The target was a CatA-like O-acetyltransferase from Blautia.

Target sequence: TGIYEYFNSLAYPYVGVTVTVDITALLAFIRAKKLPFFLTICYCVSRAANQVSEFKQRILNNQIVEYDYCLTSHAVALSDGTYCYCDLDSNLSFDDYISYAAREQEKAKQQNSINEEEDDILGKIFISTIPWISYTALINPTPVPADSNPRITWGKYFMQNNKVLLPISVLCHHALIDGLHISKFYEFLDKEIITIIR

Starting nanobody, numbered sequentially along the chain: EVQLVESGGGLVQPGGSLTLSCAASGFISSLYFMAWYRQAPGKKRELVAGIYKNYGALYADSVKGRFTISRDNAKNSVYLQMNSLRAEDTAVYYCAATRSRRSRSDPSPEYWGQGTLVTVSS

Folding the sequences together gives this model.
Amino acid sequence: TGIYEYFNSLAYPYVGVTVTVDITALLAFIRAKKLPFFLTICYCVSRAANQVSEFKQRILNNQIVEYDYCLTSHAVALSDGTYCYCDLDSNLSFDDYISYAAREQEKAKQQNSINEEEDDILGKIFISTIPWISYTALINPTPVPADSNPRITWGKYFMQNNKVLLPISVLCHHALIDGLHISKFYEFLDKEIITIIR
Amino acid sequence: EVQLVESGGGLVQPGGSLTLSCAASGFISSLYFMAWYRQAPGKKRELVAGIYKNYGALYADSVKGRFTISRDNAKNSVYLQMNSLRAEDTAVYYCAATRSRRSRSDPSPEYWGQGTLVTVSS
Repeated sequence: TGIYEYFNSLAYPYVGVTVTVDITALLAFIRAKKLPFFLTICYCVSRAANQVSEFKQRILNNQIVEYDYCLTSHAVALSDGTYCYCDLDSNLSFDDYISYAAREQEKAKQQNSINEEEDDILGKIFISTIPWISYTALINPTPVPADSNPRITWGKYFMQNNKVLLPISVLCHHALIDGLHISKFYEFLDKEIITIIR
Repeated sequence: EVQLVESGGGLVQPGGSLTLSCAASGFISSLYFMAWYRQAPGKKRELVAGIYKNYGALYADSVKGRFTISRDNAKNSVYLQMNSLRAEDTAVYYCAATRSRRSRSDPSPEYWGQGTLVTVSS
């Protein structure tokens, strides 16, 4: 019996961590350029996740498959109090992404009903935020049976020791992703942040 | 009725290449998901690669980097370029398809081809 088979058999097969990420320079860059905060973070986490092979892996019919690139998906609120989803492709330069993503969010807000034409949910990286709370820990709701999509959530940034820190959480299926893969995600995230402010 | 017809199978030496083709026919405008599966003797049928109408591709771990799936939506055709073939790639390869998004929660495709044999042997 392998580690994969063990974790895939659990009712709650997820592993998750929250790490405070230093966004001091990034926040200054965002403010100087008047960039949208949410979309900037979304770009960085999406690109970081797509550099870790295991974050692009999914369980399909008890088989591990790997996407060549995964889009993010996040909820946008509609005027009637319901939600639809906005899917974003980060395989673009940052400058092209920001204008593209803004248009995609506006398109999503103009929808009047549930979108029946979604292409693919299995390959998505699920994005959410808790922008009012500088949280230290997060417990996610998850489906039964478990899905294998990574979830990335962030809260409200805060000041500590002359740094601006953002709590960023990941929740992953442990049959696919372990602590080493999660640590690589955060390493790539730091590198993506450096790349866009240079 | 949707019909899937594979072609391109055959005998090839280790390290060689083959291209599989699959054409869909019937009264359909477009298929949501098209894929290649394979089954070796005594083994379960497994997904090799899949591709969505408007979105990217996915691959089994054992073929990632060696195989490439592509599709032509106007022809309702899907192709599998198989490079760096190994003996363990020997199998009957099946084209498969799912018509609509709502059936994608079902892990089994709706339509299957007859299969084309790929043999990798020196």

All structures and binding outcomes described here were computed, not measured.

The first step, Y55L in the binder's CDR2, gave a poorer predicted binder than the start. The tyrosine had rested against target Y67, L71 and D120 and hydrogen-bonded to the backbone of Y69 and L71. The variant could not be placed reliably, perhaps because leucine has neither a broad ring nor a hydroxyl.

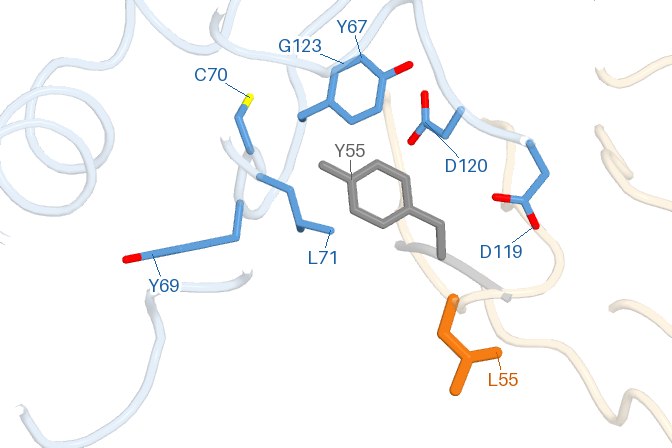
Y55L is shown near target Y67, Y69, L71 and D120, with the old side chain gray, the new one orange and target residues blue. In every panel, a dashed line is a polar contact in that particular model; only those that persist from model to model count as bonds in the text.

F33A in CDR1 was predicted to be severely damaging. The phenylalanine had made no consistent contact with the target, so contacts did not explain the loss or the variant's uncertain pose. The ring may have supported the binder's own loops.

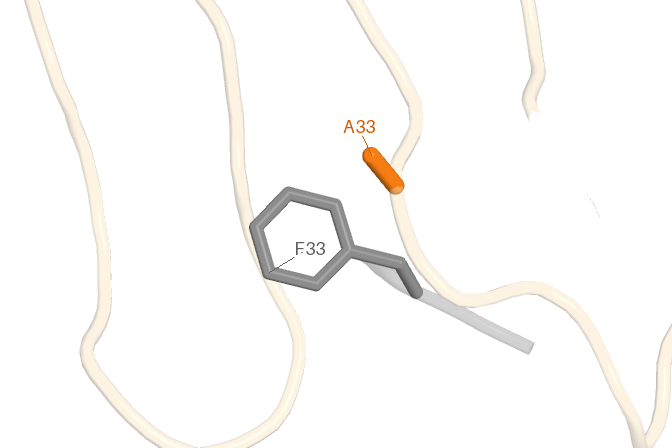
F33A is shown with no target residue near enough to draw.

With N54Y in CDR2, the nanobody was predicted to bind more weakly. The asparagine had only grazed target D119, and no dependable pose emerged with tyrosine. A bulky ring may have fitted poorly beside this acidic loop.

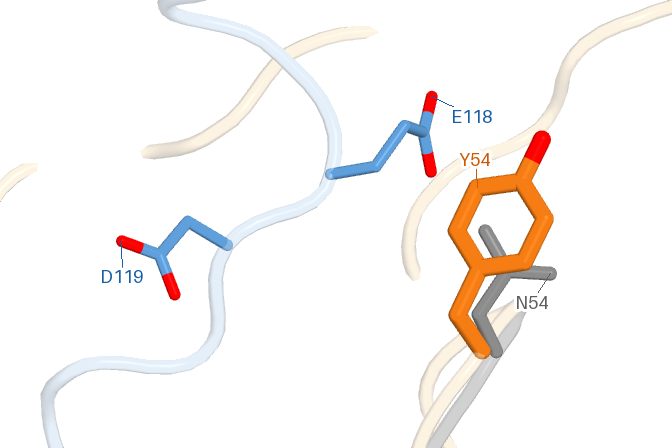
N54Y is shown beside target E118 and D119.

R104G in CDR3 was predicted to diminish binding. The arginine had leaned on target I121, whereas the variant's placement was unclear. Glycine removes the side chain and loosens the backbone, and either could have mattered.

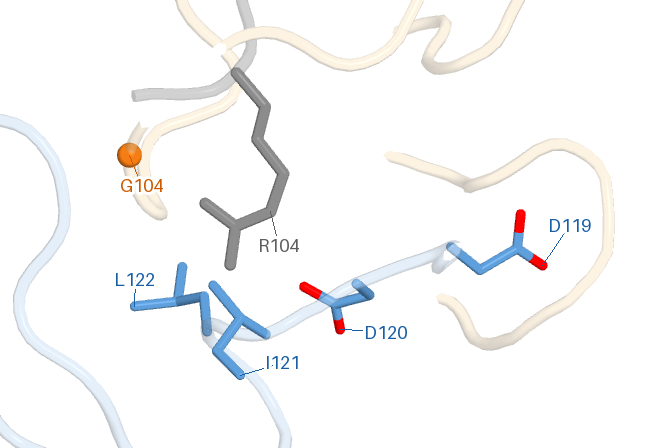
The R104G variant is laid onto the earlier pose, near target D119, D120, I121 and L122.

The next step, Y55G, was inferior to the start by the score. Glycine left nothing to fill the tyrosine's place against target Y67, L71 and D120, and the pose was unresolved. Together with Y55L, this suggested that the site valued the ring, its hydroxyl or both.

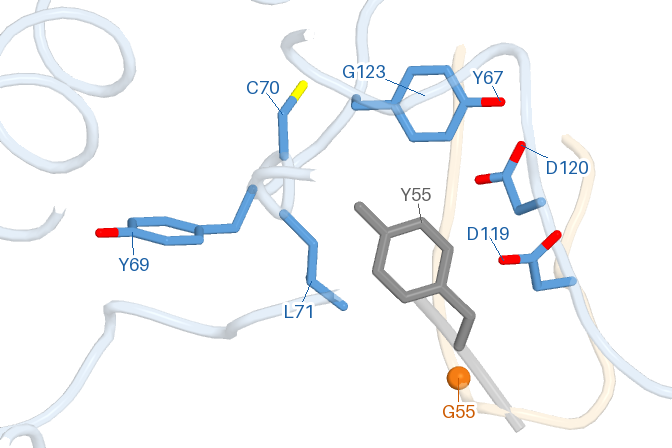
Y55G is shown among target Y67, Y69, L71 and D120.

Y59N in CDR2 made a poorer predicted binder. The tyrosine's backbone had hydrogen-bonded to that of target E66, on a strand. Asparagine could in principle do the same, yet the variant had no reliable pose, so that bond alone did not account for the result.

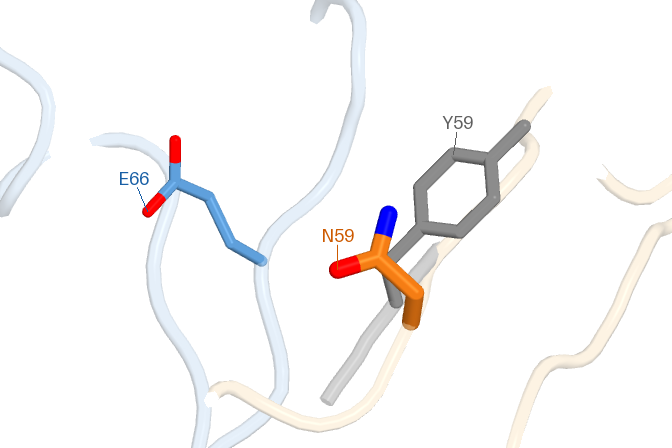
Y59N is shown next to target E66.

Y59E was predicted to bind far more weakly, leaving the start as the running best. Its pose was also uncertain. Both replacements removed a ring that may have steadied the backbone pairing, and glutamate may additionally have been repelled by target E66.

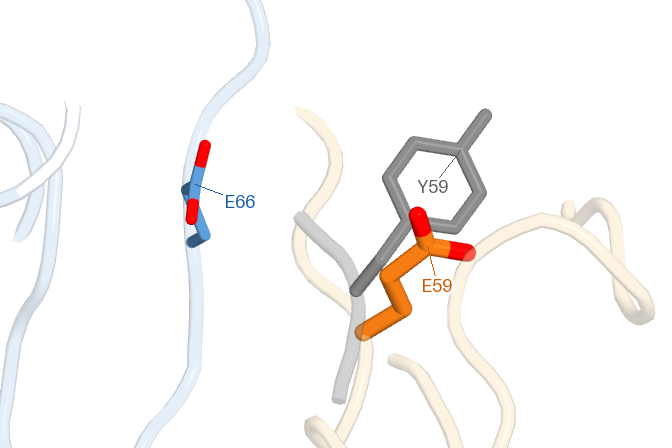
Y59E is shown with target E66.

Y32K in CDR1 was predicted to boost binding and became the running best. The tyrosine had lain against target D119 and hydrogen-bonded to its backbone. Lysine instead formed a salt bridge with target E118, a plausible match for so acidic a loop. Elsewhere, binder D106 came to rest on target L60, while binder Y52 lost its hydrogen bond to target Y67.

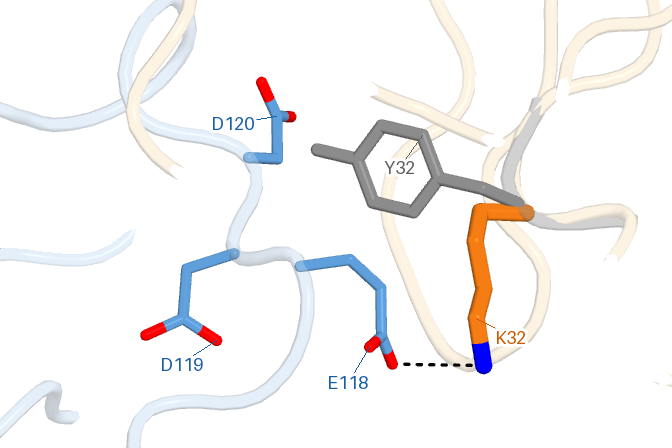
Y32K is shown alongside target E118, D119 and D120.

Y52F in CDR2 and P107L in CDR3, added together, gave a better predicted binder, and both were carried forward. Y52 had touched and hydrogen-bonded to target D120; phenylalanine gave up that bond but nestled against target Y67, D119 and D120. P107 had only brushed target L60, whereas leucine packed against it, and binder D106 lost its contact there. Improved nonpolar packing was a likely reason, though neither edit could be credited alone.

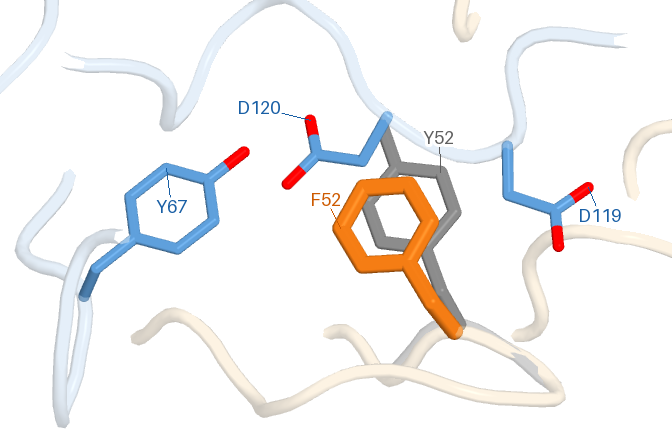
Y52F is shown with target Y67, D119 and D120.

Against this running best, L58R in CDR2 was predicted to be highly damaging. The leucine had sat on V65 and Y67 of the target strand, and the arginine variant found no convincing pose. A long, charged side chain probably suited that hydrophobic patch badly.

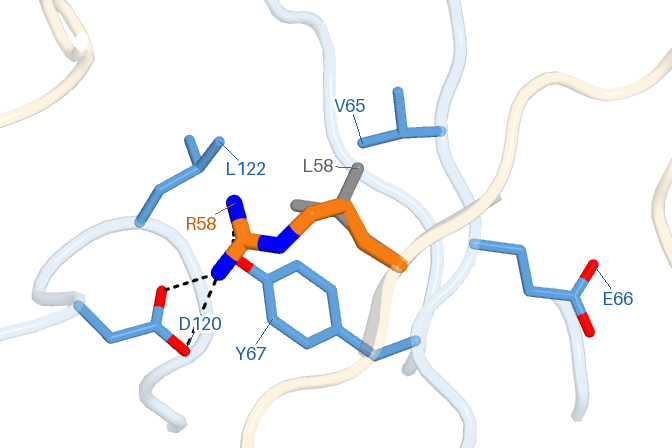
L58R is shown near target V65, E66, Y67 and L122.

With K32T, the design was predicted to bind more tightly, and it became the running best. By then, the lysine had been hydrogen-bonding to the backbone of target E118 rather than forming a salt bridge. Threonine packed against E118, and other contacts appeared: binder N54 hydrogen-bonded to target E118, binder R101 paired backbones with target D119, and binder R102 met target Y85. The shorter side chain may have let neighboring loops settle, so positive charge did not seem essential here.

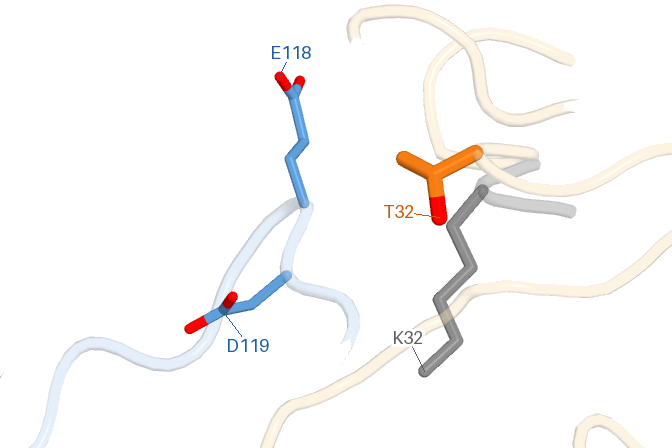
K32T is shown beside target E118 and D119.

L58H was far inferior to the running best by the score. Where leucine had covered target V65 and Y67, histidine touched L60 and Y67 and hydrogen-bonded to the latter, in a shifted pose. Despite some new contacts elsewhere, binder F52 left target Y67, binder Y55 left target L71, and binder N54 lost its bond to target E118. Like L58R, this pointed to a preference for a nonpolar side chain.

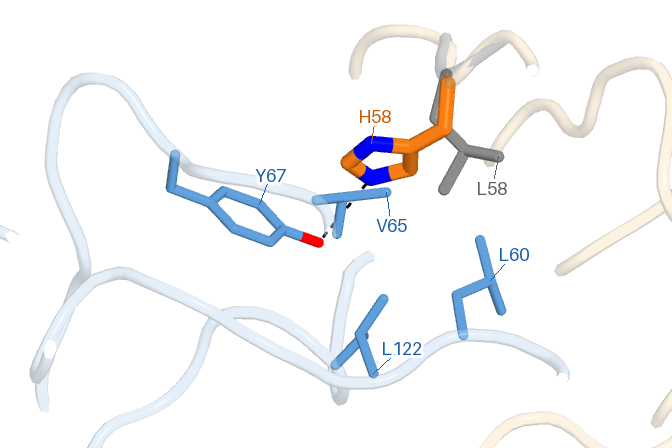
L58H is shown near target L60, V65 and Y67, with the old binder laid onto the new pose.

Y59W was predicted to be tolerated, with essentially no change in binding, and was not kept. Tryptophan preserved the backbone bond to target E66 and added packing against E66, Y67 and D68. Set beside Y59N and Y59E, this suggested that an aromatic ring mattered but a larger one offered no advantage.

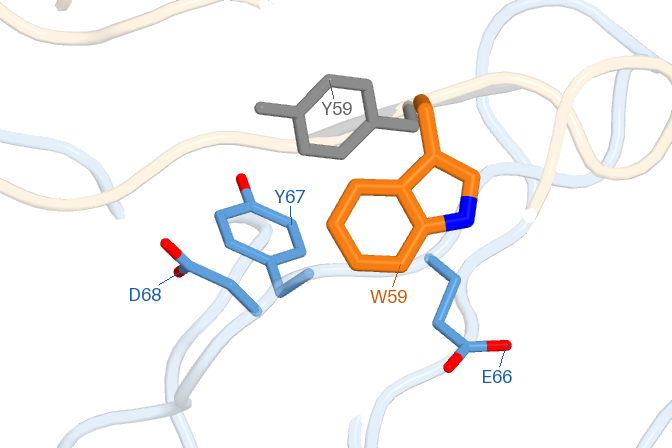
Y59W is shown along target E66, Y67 and D68.

R102F in CDR3 was predicted to diminish binding. The arginine had formed salt bridges with target D87 and D119, hydrogen-bonded to S73 and lain against Y85, D119 and I121, despite the like charge of target K124 nearby. Phenylalanine held no lasting contact. The pose moved, and backbone hydrogen bonds from binder R101 to target D119 and binder D106 to target N61 disappeared.

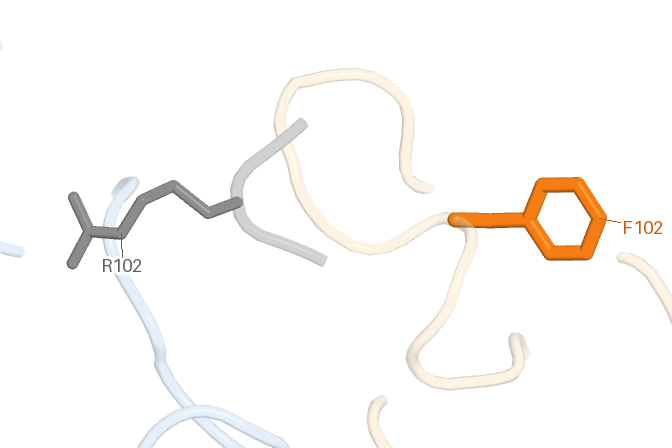
R102F is shown with the old binder laid onto the new pose and no target residue close enough to draw.

R102M also yielded a poorer predicted binder. Methionine kept none of the arginine's contacts, the pose shifted, and the same backbone bonds were lost, along with the packing of binder T32 on target E118. Binder R101 gained contacts with target E116, including a salt bridge, but these did not compensate. Since neither a ring nor a flexible nonpolar chain could stand in, arginine's charged, hydrogen-bonding tip was probably what counted.

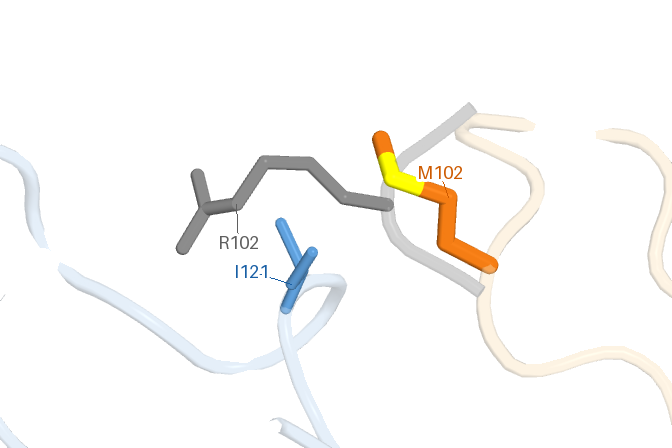
R102M is shown near target I121, with the old binder laid onto the new pose.

The best design of the series carried Y32T (by way of lysine), Y52F and P107L, and was predicted to bind far more tightly than the start, with a confidently modelled interface.

Its sequence: EVQLVESGGGLVQPGGSLTLSCAASGFISSLTFMAWYRQAPGKKRELVAGIFKNYGALYADSVKGRFTISRDNAKNSVYLQMNSLRAEDTAVYYCAATRSRRSRSDLSPEYWGQGTLVTVSS

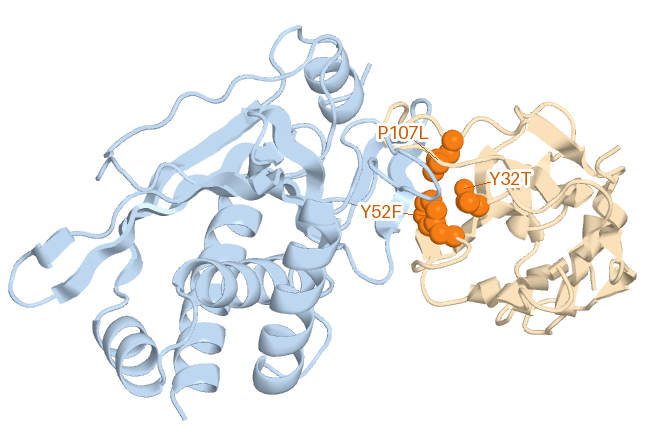
The whole final complex is shown with the target pale blue, the binder pale orange and side chains that differ from the start as orange spheres.

For this target, the predictions favored a binder that engaged both the strand around V65 and the acidic loop from E116 to D120. Along the strand and just beyond it, binder A57, Y59 and D61 paired backbones with target D68, E66 and I64. The preferred binder side chains there were leucine at 58, an aromatic ring at 59 and tyrosine at 55. Phenylalanine at 52 and leucine at 107 were favored as a pair. At the acidic loop, the predictions preferred a compact threonine at binder position 32, asparagine at 54 and arginine at 102, which bridged target D87 and D119. They argued against charged or polar replacements at binder positions 58 and 59, nonpolar ones at 102, a bulky ring at 54, and stripping away the side chains of F33, Y55 or R104.